How does a helical protein grip a surface made mostly of loops, where greasy side chains sit among charges and exposed backbone? It has to cover the nonpolar groups while leaving the polar ones a partner. That is our problem on the endoglucanase of the blue mussel, Mytilus edulis.

Here is the target: NQKCSGNPRRYNGKSCASTTNYHDSHKGACGCGPASGDAQFGWNAGSFVAAASQMYFDSGNKGWCGQHCGQCIKLTTTGGYVPGQGGPVREGLSKTFMITNLCPNIYPNQDWCNQGSQYGGHNKYGYELHLDLENGRSQVTGMGWNNPETTWEVVNCDSEHNHDHRTPSNSMYGQCQCAHQ

And here is our starting minibinder, of 94 residues: LVPMDELLKRIRELIKEFEDYEGSLPNIDERLPSFPKEVRQLLKRNEFYSEEFEWMLRNMDPDGGPTEAQQKQIREEYADFQEKLKRFKELMAQ

Predicted complex (target, then binder):
């Protein structure tokens, strides 16, 4: 039951994003872990962080350290979801996620994370942005979110961190390898 | 066209080829800032493709393979990875 409409999907004049959740223990494409090895920082696993779909992450450049690494995105639920892929959640719930990873636009996840121009700038379900939300400590499912449809907007990380410390601060992102690009 | 099963085998081999080659380069991390921009970009691209394909292999759908369109993308990126690795080796040999 999707509430966003149009192509690409919008809700009350705002751009929409699809969401899923994940956990894989790896430092990810923004380099948020120790310089050697593939482990992530503990805060990355337990914070509100996300893997952004390919075109938003790096414009399809296919390289690490996309231009939006460290950016904070405030998601607000619409009350909708993609049929068969999520579940209902109250409209108007907001949480802010920092981008620390990439959701690749290749098989098997291209239906969510490929928003290339050959598809009109949106994924299979009509969204110009997909965020795969870190859930290694059940921070997403613990809110009752089951792949909800959202609206999204870019916000200031430190302001959001001051309201909810589970959103990382700019100084926490400063520990990531890609902050030193 | 190479069948998909054979392509996946070749992708694993290309990942190993890149990893073995990169591991054979003396002091690569310390030398990296001194390399020409093209060489640095090729190394980053090869590292990206290696990780992307490992992620794909790790996350394959056990009940269904890639569609024809998905296979096309895989083949295109595999070919580009081959080309970029070849070019990288050529430049490093100079």
């Amino acid at each position: 039951n999707q509430k966003c409409s149009g192509n690409p999907r919008r809700y009350n004049g705002k751009s929409c994003a699809s969401t899923t959740n994940y956990h894989d223990s790896h430092k990810g494409a923004c380099g948020c872990g120790p310089a050697s090895g593939d482990a992530q920082f503990g805060w990355n696993a337990g914070s509100f962080v996300a893997a952004a779909s390919q075109m938003y992450f790096d414009s399809g450049n296919k390289g690490w350290c996309g231009q939006h690494c460290g950016q904070c995105i405030k998601l607000t639920t619409t009350g909708g979801y993609v049929p068969g892929q999520g579940g209902p959640v109250r409209e108007g719930l907001s949480k802010t996620f920092m981008i620390t990873n990439l959701c690749p636009n290749i098989y098997p996840n291209q239906d969510w994370c490929n928003q290339g121009s050959q598809y009109g700038g949106h994924n299979k379900y009509g969204y110009e942005l997909h965020l795969d939300l870190e859930n290694g400590r059940s921070q997403v499912t613990g809110m009752g979110w089951n792949n909800p449809e959202t609206t999204w907007e870019v916000v200031n990380c430190d302001s959001e961190h001051n309201h909810d410390h589970r959103t990382p601060s700019n100084s926490m992102y400063g520990q990531c390898q890609c902050a030193h690009q | 066209l190479v069948p998909m099963d054979e392509l996946l085998k070749r992708i694993r081999e290309l990942i190993k080829e890149f990893e073995d080659y990169e591991g054979s380069l003396p002091n690569i991390d310390e030398r990296l800032p001194s390399f020409p921009k093209e060489v640095r970009q090729l190394l980053k691209r090869n590292e990206f493709y290696s990780e992307e394909f490992e992620w794909m292999l790790r996350n394959m759908d056990p009940d269904g393979g890639p569609t024809e369109a998905q296979q096309k993308q895989i083949r295109e990126e595999y070919a580009d990875f081959q080309e970029k690795l070849k070019r990288f080796k050529e430049l490093m040999a100079q």

Every structure and binding outcome I describe is computed; none is measured.

At the outset, the binder's third helix lies across target K62, W64, L102 and P104, while the following loop and fourth helix gather around target I106 and Y107. Each mutant is made from, and compared with, the best sequence so far, which I call the working design.

For the E51F mutant, predicted affinity improves. The glutamate, on helix 3, rests against target W64. Phenylalanine keeps that contact and also reaches target G28, A29 and L102, a largely nonpolar patch that presumably suits a ring better than a carboxylate. We keep F51.

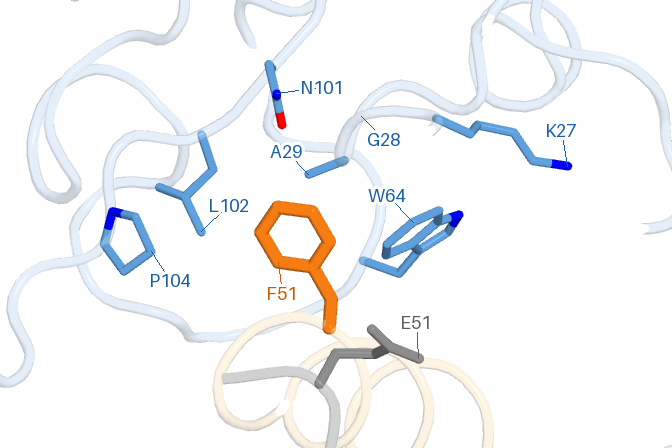
E51F, with the old side chain in gray, the new one in orange, and target residues including G28, A29, W64 and L102 in blue. Dashes in these pictures mark polar contacts in a single prediction; some don't hold up in repeat predictions, and the text doesn't count them.

Given W55V, the model expects greatly diminished binding. This helix 3 tryptophan spreads over target P104, I106, P108 and N109, and with valine the binder can no longer be placed reliably. In this background, the broad indole appears to be an anchor, so it stays.

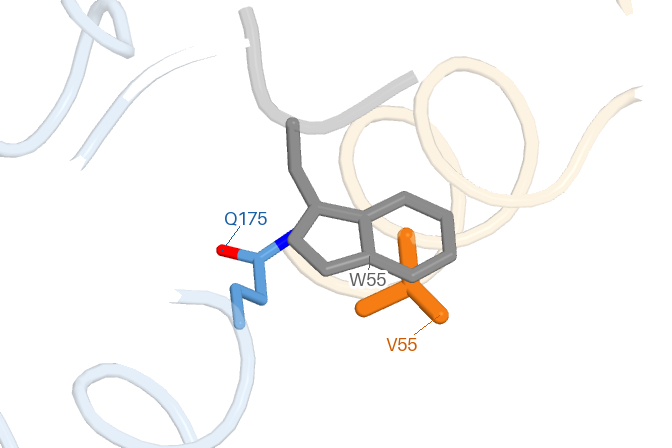
W55V near target Q175, with the old binder superimposed on the new pose.

So, Q70N versus the working design: they are predicted to bind about equally. On helix 4, glutamine touches target Y107 and hydrogen-bonds to target Q110. The shorter asparagine retains only the tyrosine contact, suggesting that this hydrogen bond is worth little. We stay with glutamine.

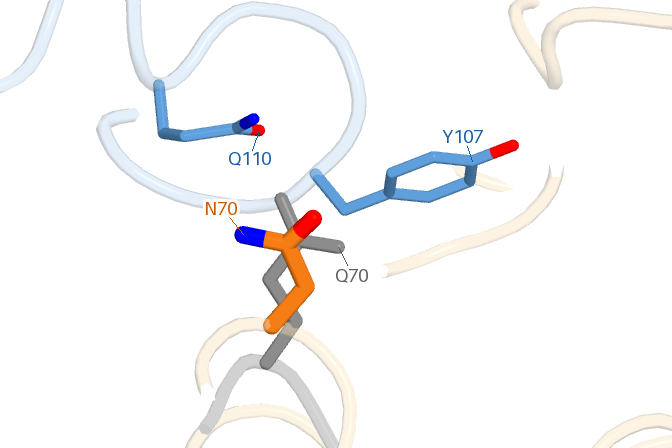
Q70N beside target Y107 and Q110.

E47R/E52S/W55V/G65P improves predicted binding. On helix 3, arginine inherits the glutamate's contact with target W64. Position 52 trades a salt bridge to target K62 and contact with I106 for contact with P104, which is also V55's only partner. In the loop, proline just grazes target Y107, as glycine did.

Notice that the valine, so costly alone, is acceptable in this company. Perhaps a smaller neighbor at 52 lets the helix settle differently, but we cannot credit any one substitution. All four enter the working design.

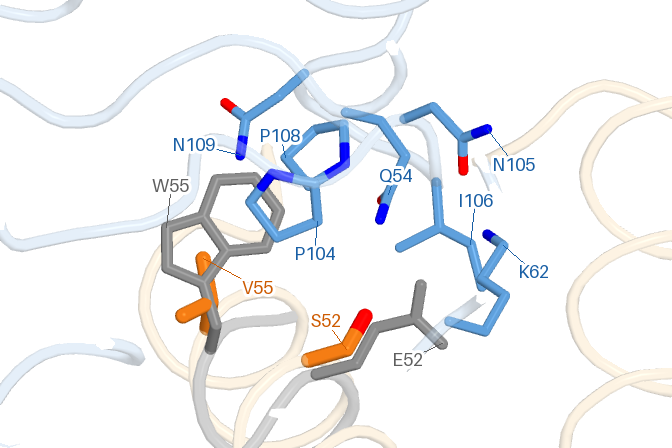
W55V and E52S, with target residues including K62, P104, I106 and P108.

Modelled binding after L32F is on par with that of the working design. Leucine on helix 2 hardly reaches target Q181, while phenylalanine lies against it. Covering that polar, terminal residue seems to earn little, and we leave L32 alone.

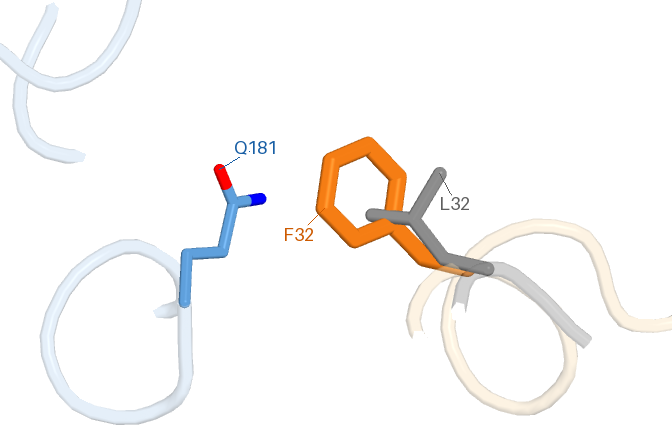
L32F next to target Q181.

Under R47W, predicted binding to the target is severely impaired. Tryptophan meets target W64, as arginine does, and adds target Q177. Elsewhere, binder R58 loses its salt bridge to target D24, and binder F51 loses target N101. The bulky ring may shift helix 3 at their expense. Arginine stays.

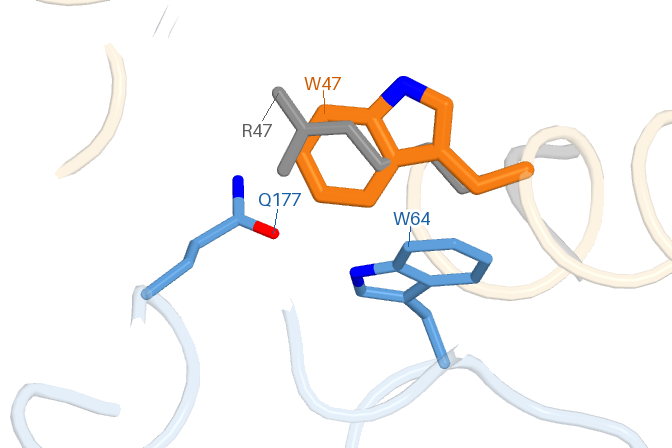
R47W with target W64 and Q177.

For the E22L/Q41E/G64I/E77D mutant, computed affinity declines. Positions 22 and 41, on helices 1 and 3, make no lasting target contact before or after. Loop residue 64 keeps its backbone hydrogen bond to target Y107, and D77 still pairs with target K62. However, its helix 4 neighbors Q73 and I74 both let go of target I106. The shorter acid might tug that helix out of place, though the substitutions cannot be separated. We take none.

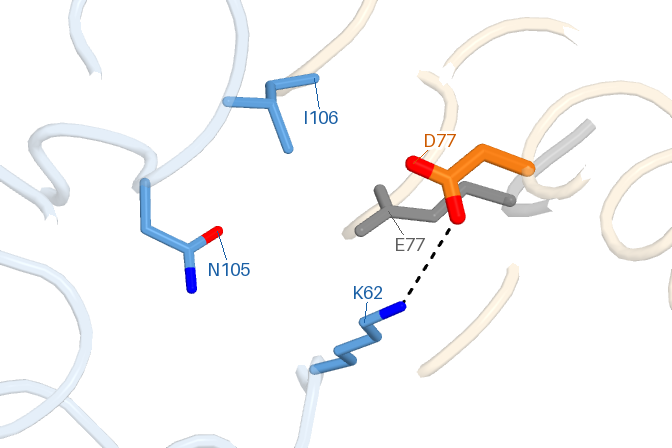
E77D with target K62, N105 and I106.

Given R45S/F48L/F51Y/Q70T, the model expects much weaker binding. On helix 3, R45 hydrogen-bonds to the backbone of target N61 and K62, whereas serine reaches only K62. Leucine at 48 loses target Q54 and picks up W64. Tyrosine at 51 gains hydrogen bonds to target N101 and the L102 backbone, but leaves A29. Threonine at 70 still touches target Y107, although binder G64 and I74 lose their hold on it. The new hydrogen bonds apparently cannot repay the combined losses, and the working design stands.

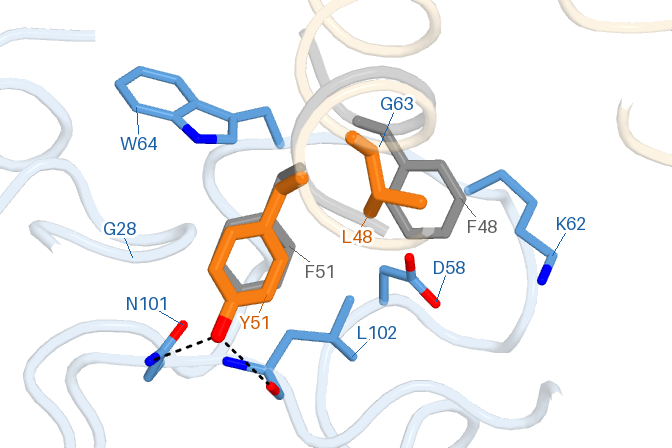
F48L and F51Y among target residues including G28, K62, W64, N101 and L102.

So, Q41K/R45K/P66L/Q70D versus the working design: the mutant is predicted to bind more weakly. Position 41 remains out of steady contact, and lysine at 45 reproduces arginine's backbone bonds. Positions 66 and 70 still meet target Y107, with D70 adding a hydrogen bond to target Q110. Yet binder G64 and I74 again release Y107, and F51 loses target N101. A looser wrap around the tyrosine may be the cost. We set this mutant aside.

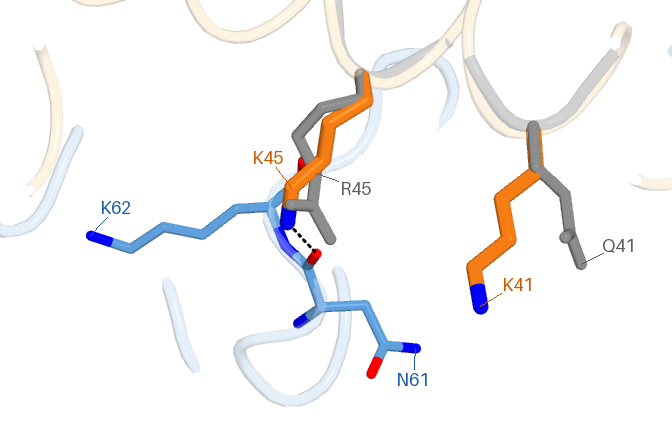
R45K and Q41K, with target N61 and K62.

K44L has essentially no effect on predicted binding. This helix 3 position bonds to target W64 backbone to backbone, which either residue can do. Leucine also leans against W64, for no evident gain, so we retain lysine.

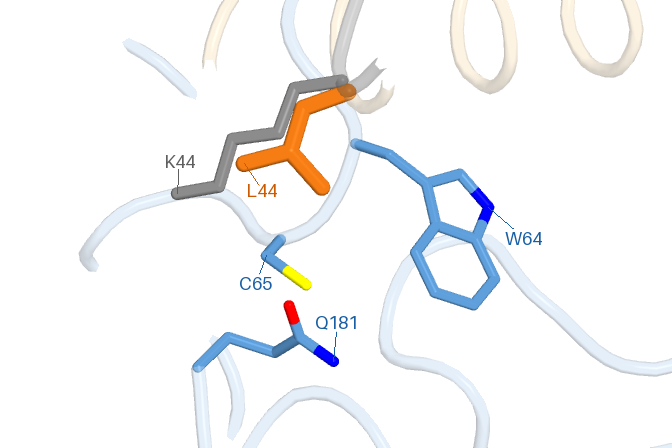
K44L with target W64, C65 and Q181.

Modelled binding after G64D is slightly better than that of the working design. The loop's backbone hydrogen bond to target Y107 persists, and aspartate adds no contact of its own. Farther off, binder Y49, F51 and F53 pick up target K62, P104 and I106 respectively, while Q73 loses a hydrogen bond to target N105. Nothing local explains the small gain, but we carry D64 forward.

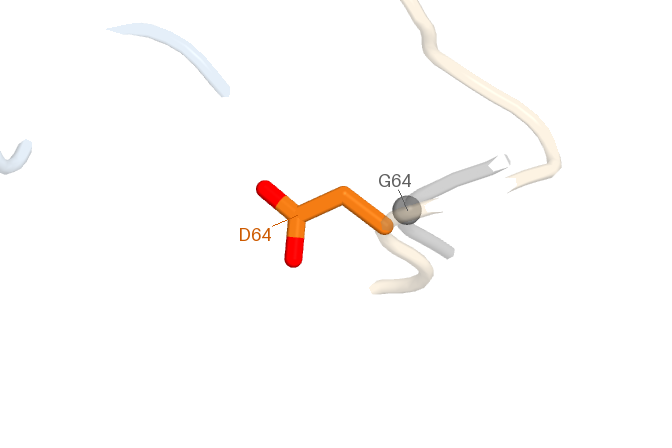
G64D, with no target residue near enough to be drawn.

Under S52W, binding to the target is predicted to suffer. Serine only brushes target P104 and I106; tryptophan presses on both and hydrogen-bonds to target Q54 and N105. Meanwhile, binder Y49 loses target K62 and F51 loses target P104, so the indole may be crowding its neighbors on helix 3. We keep serine.

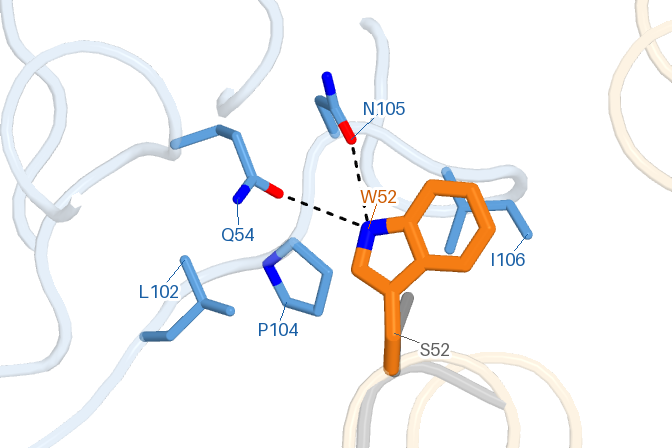
S52W among target Q54, L102, P104, N105 and I106.

For the P65L mutant, predicted affinity declines slightly. Either loop residue merely skims target Y107. The contacts that Y49, F51 and F53 gained with G64D disappear, though others form, so the effect is probably indirect, perhaps through loop shape. Proline remains.

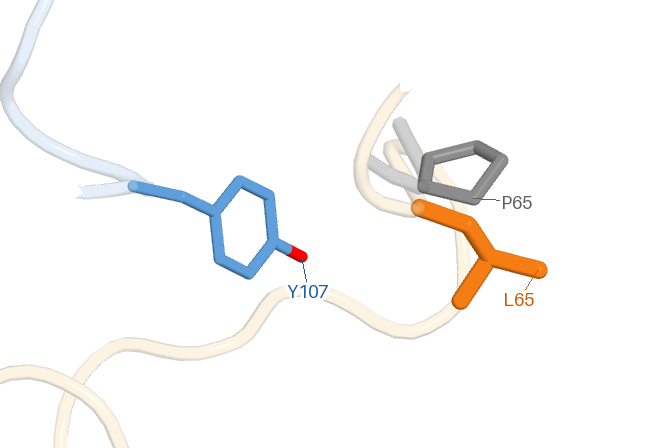
P65L near target Y107.

Given D29A/F53V/M56L/E77M, the model expects sharply diminished binding. On helix 2, position 29 exchanges a hydrogen bond to target Q177 for contact with target A35. On helix 3, positions 53 and 56 both lose target I106, though L56 keeps target Y107 and adds P108. Methionine at 77 reaches I106 but cannot replace the salt bridge to target K62. Lost polar partners and altered packing could both contribute, and we keep none of these.

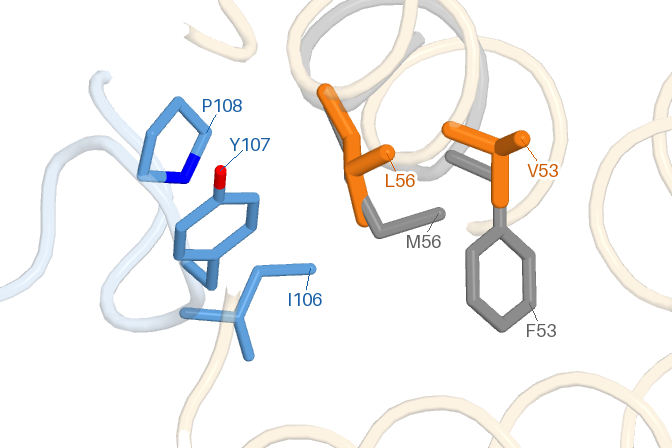
M56L and F53V with target I106, Y107 and P108.

The best design of the series therefore carries E47R/F51 together with changes at 52, 55, 64 and 65, in full E47R/E51F/E52S/W55V/G64D/G65P. It is predicted to bind far better than the start, with a confidently modelled interface.

Its sequence is: LVPMDELLKRIRELIKEFEDYEGSLPNIDERLPSFPKEVRQLLKRNRFYSFSFEVMLRNMDPDDPPTEAQQKQIREEYADFQEKLKRFKELMAQ

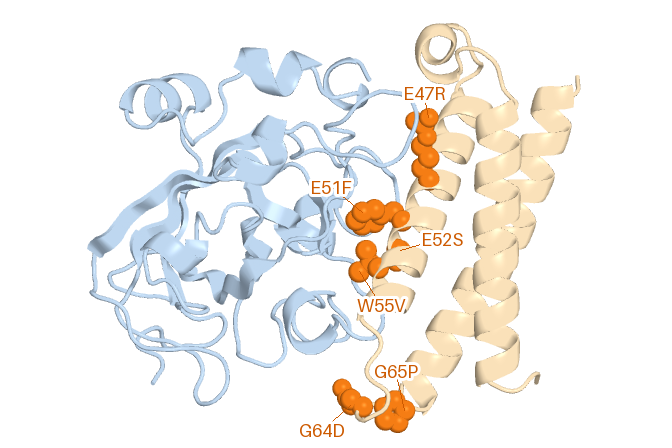
The whole final complex, with the target in pale blue, the binder in pale orange, and side chains that differ from the start as orange spheres.

What does this target want, then? Along binder helix 3, the predictions favor phenylalanine at 51, over target G28, A29 and L102. They also favor F48 beside it and a long hydrogen-bond donor at 45 for the backbone of target N61 and K62, although that evidence comes from grouped substitutions. Arginine at 47 and small residues at 52 and 55 are favored as a set with P65.

Around target I106 and Y107, the preferred designs keep a close, largely nonpolar wrap from binder M56, M60, P66 and I74, with backbone hydrogen bonds from 61 and 64 and a slight preference for aspartate at 64. Binder E77 and R58 supply opposite charges for target K62 and D24.

The predictions argue against tryptophan at 47 or 52, against shrinking W55 to valine by itself, and against combinations that loosen the hold on target I106 and Y107. Above all, they favor side chains that fit without costing their neighbors existing contacts.